# Side-chain replacements in a nanobody against a Nitrosotenuis protein

The target was the Nitrosopumilus output domain-containing protein from Nitrosotenuis.

Target sequence: MDTENNAKRALLAFAVESTLLRMGKPVYEKVTSKLEKDYNCYIPDCQENPEFLKRVLQDIFGDAYDDIINEIRTELGEFISQKYFDDFIKTLAR

Starting nanobody, numbered sequentially rather than by an antibody scheme: QVQLVESGGGLVQAGGSLRLSCAASRYDSSFRPMAWFRRAPGKEREFVAAIYLFIDIAYYADSVKGRFTISRDHAKNTVSLQMNSLRPEDTAVYYCAISRSLRYVLDVSTINYWGQGTRVTVSA

Predicted complex (target, then binder):
């Protein structure tokens, strides 16, 4: 149970972090710094509190919020067919 | 279809300044980076600067860092390139471009849309 959940958590965190890092370290650090400042959490923690990541991304990306969610969905690839990842994306898109 | 229109080119003396502008029509300006490239006489197009419009984070070629500033003009919904301390080697046709790629590392192969270009000539 915990091993499979840890692997899914790591993949989700990787998809989020990889998406941000493609836009460069300054973009990644702006997101991680705001998460830490506002909610005292990190990207790997986001499946426990996805609303924190949502709020930070909405604030930083503004009108581009839907685009960043779609990029994370794309990074997850085939894994989006699994309920765990689909539910996470739906929570961010809601 | 996306259309990119550059303006602001001209003739200027070395040490002078110019401000280029790029307007994009029929393009949702939110996500993909917008960039400036240039082509000097007898050379290939090279990257100059790029900006992510939603967050105002910009990247520059080493040759122009500290002299050029790319920015979004919120009043006109355009992207500008402020070029200061111009040198004769900055003489080129400057092109506005929109990347196909999310990545901040851009080259000619990552560009989906090009403008027609605006000529900048820097006299000694």
């Amino acid at each position: 149970m915990d091993t499979e959940n840890n692997a899914k958590r790591a993949l989700l965190a990787f998809a989020v972090e990889s998406t941000l890092l493609r836009m460069g370290k300054p973009v990644y650090e702006k997101v991680t710094s705001k998460l830490e400042k506002d909610y005292n959490c990190y990207i790997p923690d986001c499946q426990e509190n996805p609303e924190f990541l949502k709020r930070v991304l909405q604030d930083i990306f503004g009108d581009a919020y839907d685009d960043i969610i779609n990029e994370i969905r794309t990074e997850l690839g085939e894994f989006i067919s699994q309920k765990y990842f689909d539910d996470f994306i739906k929570t961010l898109a809601r | 279809q996306v259309q990119l229109v550059e303006s602001g080119g001209g003739l200027v003396q070395a040490g002078g300044s110019l401000r280029l502008s790029c307007a994009a029509s029929r393009y949702d300006s939110s996500f993909r980076p917008m960039a400036w490239f240039r082509r000097a006489p007898g050379k290939e197009r090279e990257f100059v600067a790029a900006i992510y419009l939603f967050i105002d984070i910009a990247y520059y070629a080493d040759s122009v860092k500290g002299r050029f500033t790319i920015s979004r003009d919120h009043a006109k919904n355009t992207v500008s390139l402020q070029m200061n301390s111009l040198r004769p080697e900055d003489t080129a046709v400057y092109y506005c471009a929109i990347s196909r790629s999310l990545r901040y590392v851009l080259d000619v192969s990552t560009i989906n849309y090009w403008g027609q270009g605006t000529r900048v000539t820097v006299s000694a």

All structures and binding effects described here were predicted by computation, and none was measured.

## 1. Tyrosine 59 to aspartate

The first candidate changed tyrosine 59 to aspartate in the binder's CDR2, where the tyrosine hydrogen-bonded to the backbone of target Met23 and lay against Pro26. The calculation strongly disfavored it, and the starting design remained the current lead. No reliable binding pose emerged. Aspartate probably could neither reach the backbone nor cover the proline ring.

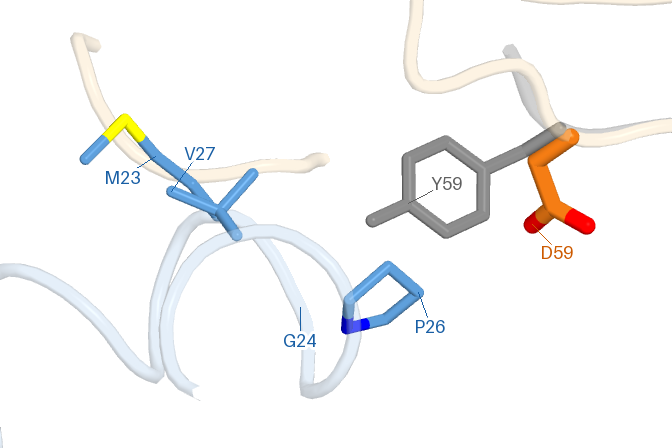
Tyrosine 59 to aspartate, overlaid on the earlier pose, with the old side chain in gray, the new one in orange and target Met23, Gly24, Pro26 and Val27 in blue. The close-ups each come from a single predicted structure, whose polar contacts are dashed; the discussion ignores those that don't recur across predictions.

## 2. Tyrosine 52 to arginine

Also in CDR2, tyrosine 52 to arginine replaced a ring that rested on target Met23. This was computed to be highly unfavorable and was set aside. The nanobody could not be placed with confidence, possibly because a flexible, charged side chain is a poor partner for nonpolar methionine.

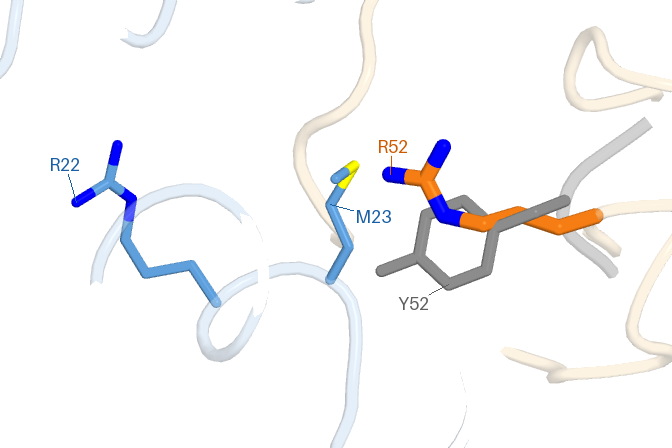
Tyrosine 52 to arginine, beside target Arg22 and Met23.

## 3. Tyrosine 104 to tryptophan

This candidate changed tyrosine 104 to tryptophan in CDR3. The tyrosine contacted target Met23 and Gly24, and its backbone hydrogen-bonded to that of Arg22. The replacement was disfavored by the calculation and dropped. Its pose was uncertain, but the larger ring may have fitted poorly where the two backbones approached closely.

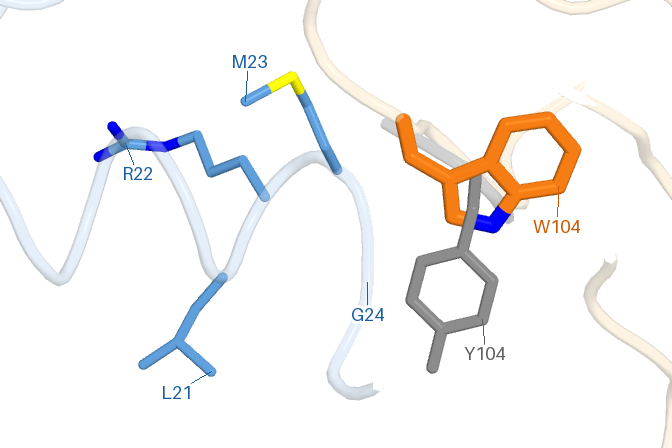
Tyrosine 104 to tryptophan, with target Leu21 through Gly24.

## 4. Aspartate 107 to threonine

Aspartate 107 to threonine altered a CDR3 residue with no persistent target contact. The calculation favored this candidate, which became the current lead. Thr107 likewise stayed clear of the target, while binder Phe54 lost its contact with target Ala64. The contacts did not explain the gain, although removing a charge might have influenced the loop's conformation.

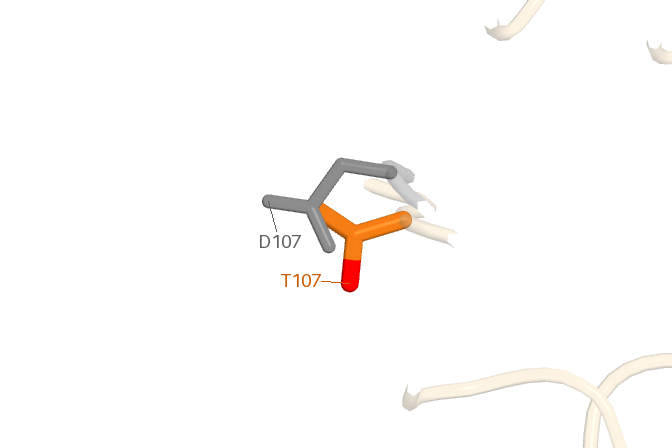
Aspartate 107 to threonine, with no target residue near enough to be drawn.

## 5. Tyrosine 52 to glycine

Changing tyrosine 52 to glycine removed the side chain that lay on target Met23. The result was computed to be very unfavorable, so the tyrosine stayed. No dependable complex was predicted. Glycine presumably left a gap beside the methionine and may also have loosened CDR2.

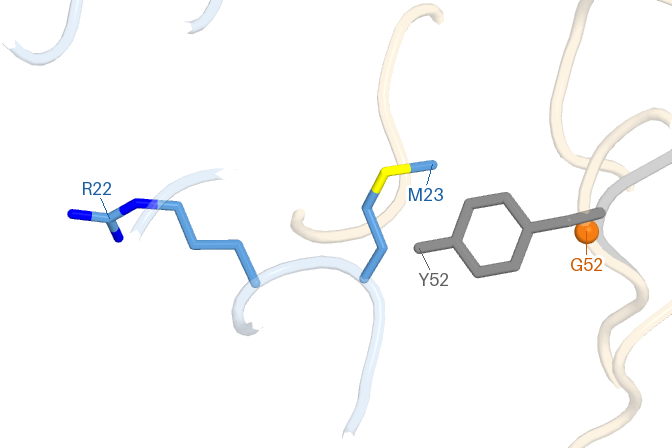
Tyrosine 52 to glycine, overlaid on the earlier pose near target Arg22 and Met23.

## 6. Arginine 32 to asparagine

In CDR1, arginine 32 to asparagine replaced a residue that did not consistently touch the target. It was disfavored by the calculation and was not kept. Asparagine made no lasting contact either, leaving the cause unclear. One possibility was the loss of a longer-range attraction between the arginine and target Glu71.

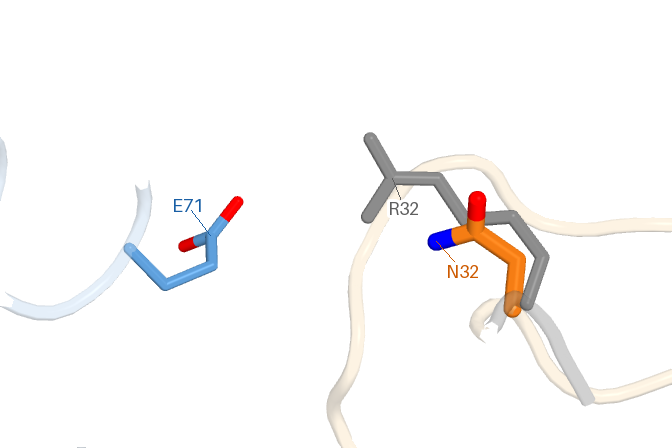
Arginine 32 to asparagine, near target Glu71.

## 7. Arginine 103 to asparagine

The next replacement was arginine 103 to asparagine, at a CDR3 position that only grazed target Arg22. It was computed to be favorable and joined Thr107 in the current lead. Asn103 formed a hydrogen bond to Arg22, although binder Phe31 lost contact with target Ala64 and Ile68. The gain plausibly came from exchanging a like-charged neighbor of Arg22 for a neutral hydrogen-bonding partner.

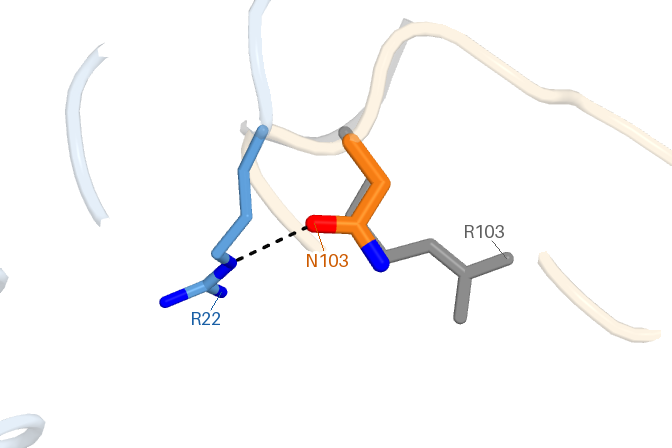
Arginine 103 to asparagine, next to target Arg22.

## 8. Asparagine 103 to glycine

Asparagine 103 to glycine replaced the residue now hydrogen-bonded to target Arg22. The calculation disfavored the change, and Asn103 was retained. Glycine made only marginal contact with Arg22, while binder Phe31 regained target Ala64. That recovered packing apparently did not make up for the missing hydrogen bond.

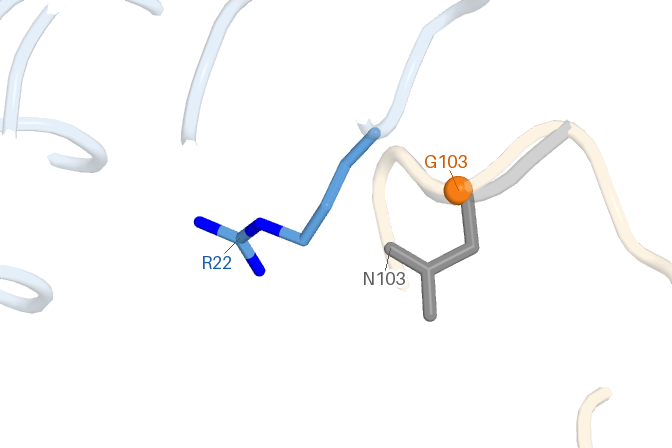
Asparagine 103 to glycine, with target Arg22.

## 9. Isoleucine 57 to proline

This candidate changed isoleucine 57 to proline in CDR2, where the isoleucine sat against target Pro26 and Val27. It was strongly disfavored by the calculation and discarded. The binding pose was poorly defined. Proline restricts the backbone and lacks an amide hydrogen, so it may have distorted CDR2 as well as offering less nonpolar surface.

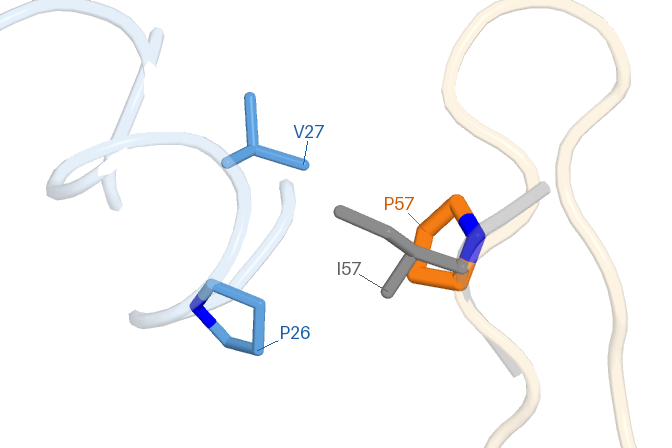
Isoleucine 57 to proline, beside target Pro26 and Val27.

## 10. Tyrosine 52 to asparagine

Tyrosine 52 to asparagine put a small amide in place of the ring touching target Met23. The computed effect was very unfavorable, leaving the current lead unchanged. No trustworthy pose was obtained. Asparagine was probably too short and polar to cover the methionine as tyrosine had.

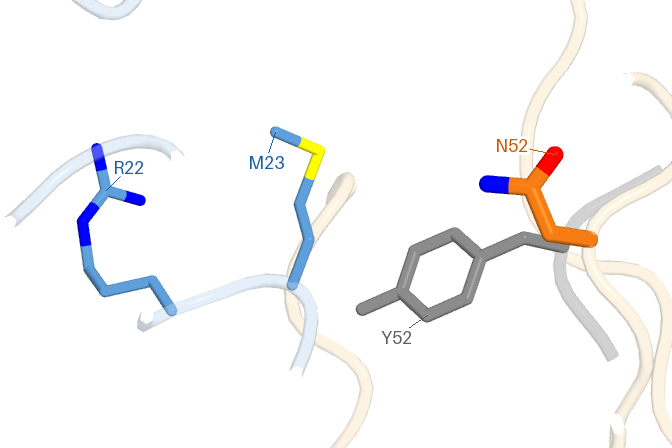
Tyrosine 52 to asparagine, near target Arg22 and Met23.

## 11. Tyrosine 59 to phenylalanine

Tyrosine 59 to phenylalanine removed only the hydroxyl from a residue that hydrogen-bonded to the backbone of target Met23 and contacted Pro26. This candidate was computed to be unfavorable and was not carried forward. Phe59 kept Pro26 and added target Gly24, and binder Asn103 packed against target Arg22, but the bond to Met23 was gone. Together with the larger penalty for aspartate, this suggested that both ring and hydroxyl contributed.

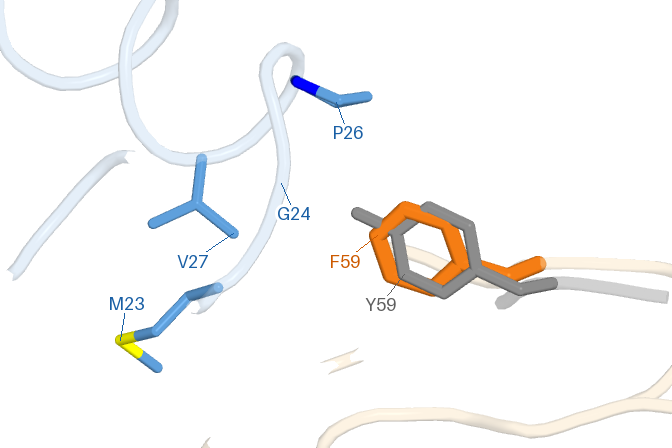
Tyrosine 59 to phenylalanine, with target Met23, Gly24, Pro26 and Val27.

## 12. Phenylalanine 31 to isoleucine

In CDR1, phenylalanine 31 to isoleucine replaced a ring that, in the current lead, lay against target Asp67 and Glu71. The calculation favored the replacement, and it was adopted alongside Asn103 and Thr107. Ile31 kept Asp67, left Glu71 and reached target Met23 and Phe61. The smaller, branched side chain seemed to fit this nonpolar patch better than the ring, whose partners had been acidic.

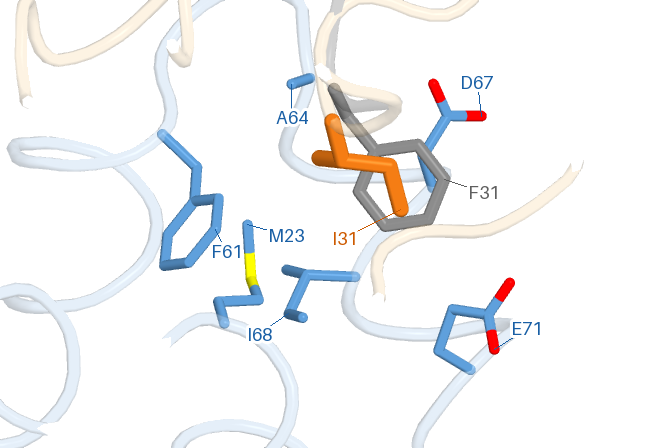
Phenylalanine 31 to isoleucine, among target Met23, Phe61, Ala64, Asp67, Ile68 and Glu71.

## 13. Tyrosine 104 to leucine

Tyrosine 104 to leucine altered the residue that covered target Met23 and Gly24 and shared a backbone hydrogen bond with Arg22. It was computed to be highly unfavorable, and the tyrosine was kept. Leu104 had no sustained target contact. Elsewhere, binder Ile57 lost target Val27, and binder Tyr59 lost both its hydrogen bond and its contact with target Pro26.

Binder Arg32 gained a salt bridge to target Glu71, and binder Tyr52 reached target Val27 and hydrogen-bonded to the Met23 backbone, but these additions did not compensate. Given the tryptophan result, a flat ring of tyrosine's size appeared to help seat the wider interface.

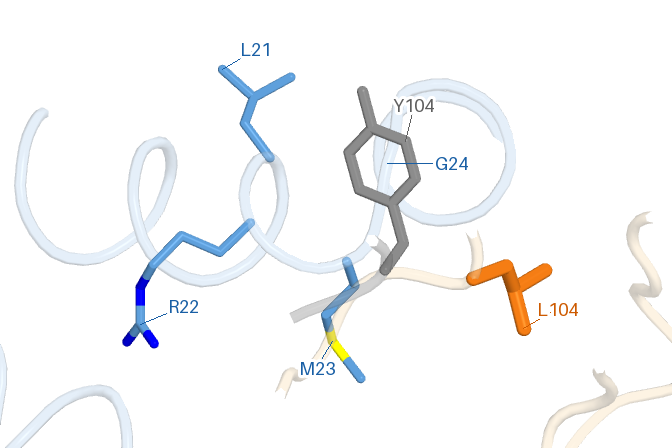
Tyrosine 104 to leucine, alongside target Leu21 through Gly24.

## 14. Tyrosine 52 to valine

Tyrosine 52 to valine placed a small hydrophobic side chain where the ring met target Met23. The calculation heavily disfavored this candidate, and the current lead stood. The complex could not be modelled reliably. Nonpolar character alone was apparently insufficient without the reach and flat face of tyrosine.

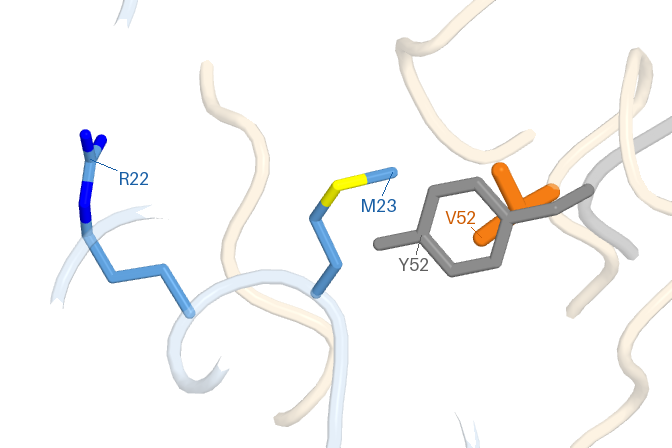
Tyrosine 52 to valine, with target Arg22 and Met23.

## 15. Leucine 102 to tryptophan

In CDR3, leucine 102 to tryptophan enlarged a residue nestled among target Arg22, Met23 and Glu71. The change was computed to be unfavorable and was dropped. Trp102 kept those partners, added target Thr19 and hydrogen-bonded to Glu71, while binder Tyr52 and Tyr104 gained packing with target Val27 and Arg22, respectively. These added contacts did not account for the result, though the bulky ring may have introduced strain.

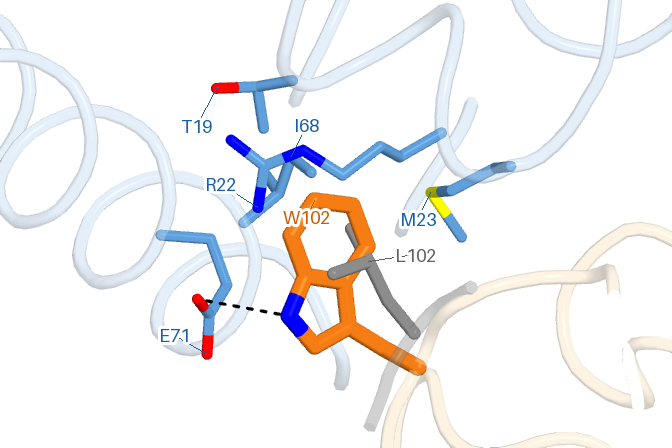
Leucine 102 to tryptophan, among target Thr19, Arg22, Met23, Ile68 and Glu71.

## 16. Tyrosine 52 to tryptophan

Tyrosine 52 to tryptophan exchanged the ring on target Met23 for a larger aromatic group. It was strongly disfavored by the calculation and was not adopted. Trp52 still touched Met23 and also reached target Val27, so lost contact was not the explanation. Since smaller and charged residues had also fared badly, the site probably depended on tyrosine's particular size and shape.

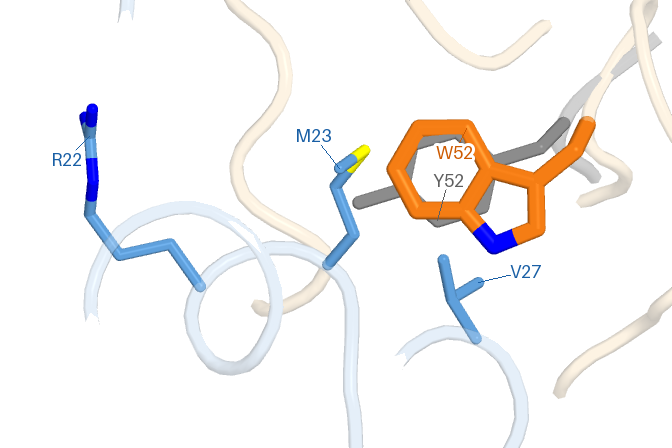
Tyrosine 52 to tryptophan, near target Arg22, Met23 and Val27.

## 17. Asparagine 103 to glycine

Asparagine 103 to glycine was repeated with Ile31 present, again replacing a residue hydrogen-bonded to target Arg22. This time it was computed to be highly unfavorable, and the asparagine stayed. Glycine scarcely reached Arg22, consistent with a useful role for the hydrogen bond. The contacts did not show why the penalty was larger than before.

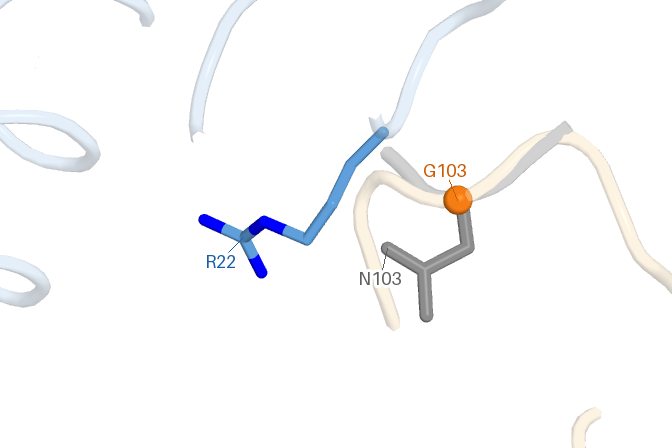
Asparagine 103 to glycine, beside target Arg22.

## Overall lead and target preferences

The best design was candidate 12, which combined aspartate 107 to threonine, arginine 103 to asparagine and phenylalanine 31 to isoleucine. The calculation strongly favored it over the starting design, and its interface was predicted with confidence.

Final nanobody: QVQLVESGGGLVQAGGSLRLSCAASRYDSSIRPMAWFRRAPGKEREFVAAIYLFIDIAYYADSVKGRFTISRDHAKNTVSLQMNSLRPEDTAVYYCAISRSLNYVLTVSTINYWGQGTRVTVSA

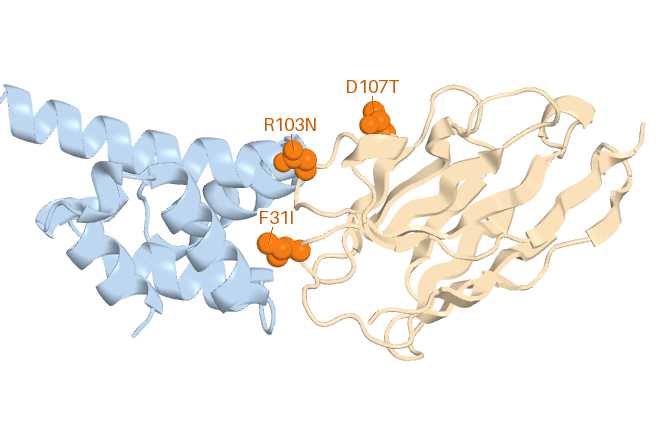
The final complex, with the target in pale blue, the binder in pale orange and the side chains that differ from the start as orange spheres.

The modelled interface centered on target Met23, within a mostly helical surface, with binder Ile31, Tyr52, Phe54, Leu102 and Tyr104 gathered around it. Binder Phe54 also met target Ile60 and Phe61, binder Ile55 lay against target Lys30 and Ile60, and binder Ser29 hydrogen-bonded to target Asp67. Positions 29, 54 and 55 were never varied, so their preferences remained untested.

The predictions favored tyrosine at binder positions 52, 59 and 104, with the hydroxyl at 59 available to the target backbone. They favored medium-sized aliphatic side chains nearby: isoleucine at 31 against target Met23 and Phe61, isoleucine at 57 against target Pro26 and Val27, and leucine at 102. Beside target Arg22, a neutral hydrogen-bonding asparagine at 103 was preferred to arginine or glycine. Outside the direct contacts, threonine was preferred to aspartate at 107, and arginine to asparagine at 32.

The calculation disfavored smaller or charged substitutes for the interface tyrosines, proline at 57, and tryptophan at 52, 102 or 104, even where it added contacts. Overall, the predictions favored closely fitted nonpolar packing around target Met23, with hydrogen bonds preserved to its backbone and to Arg22.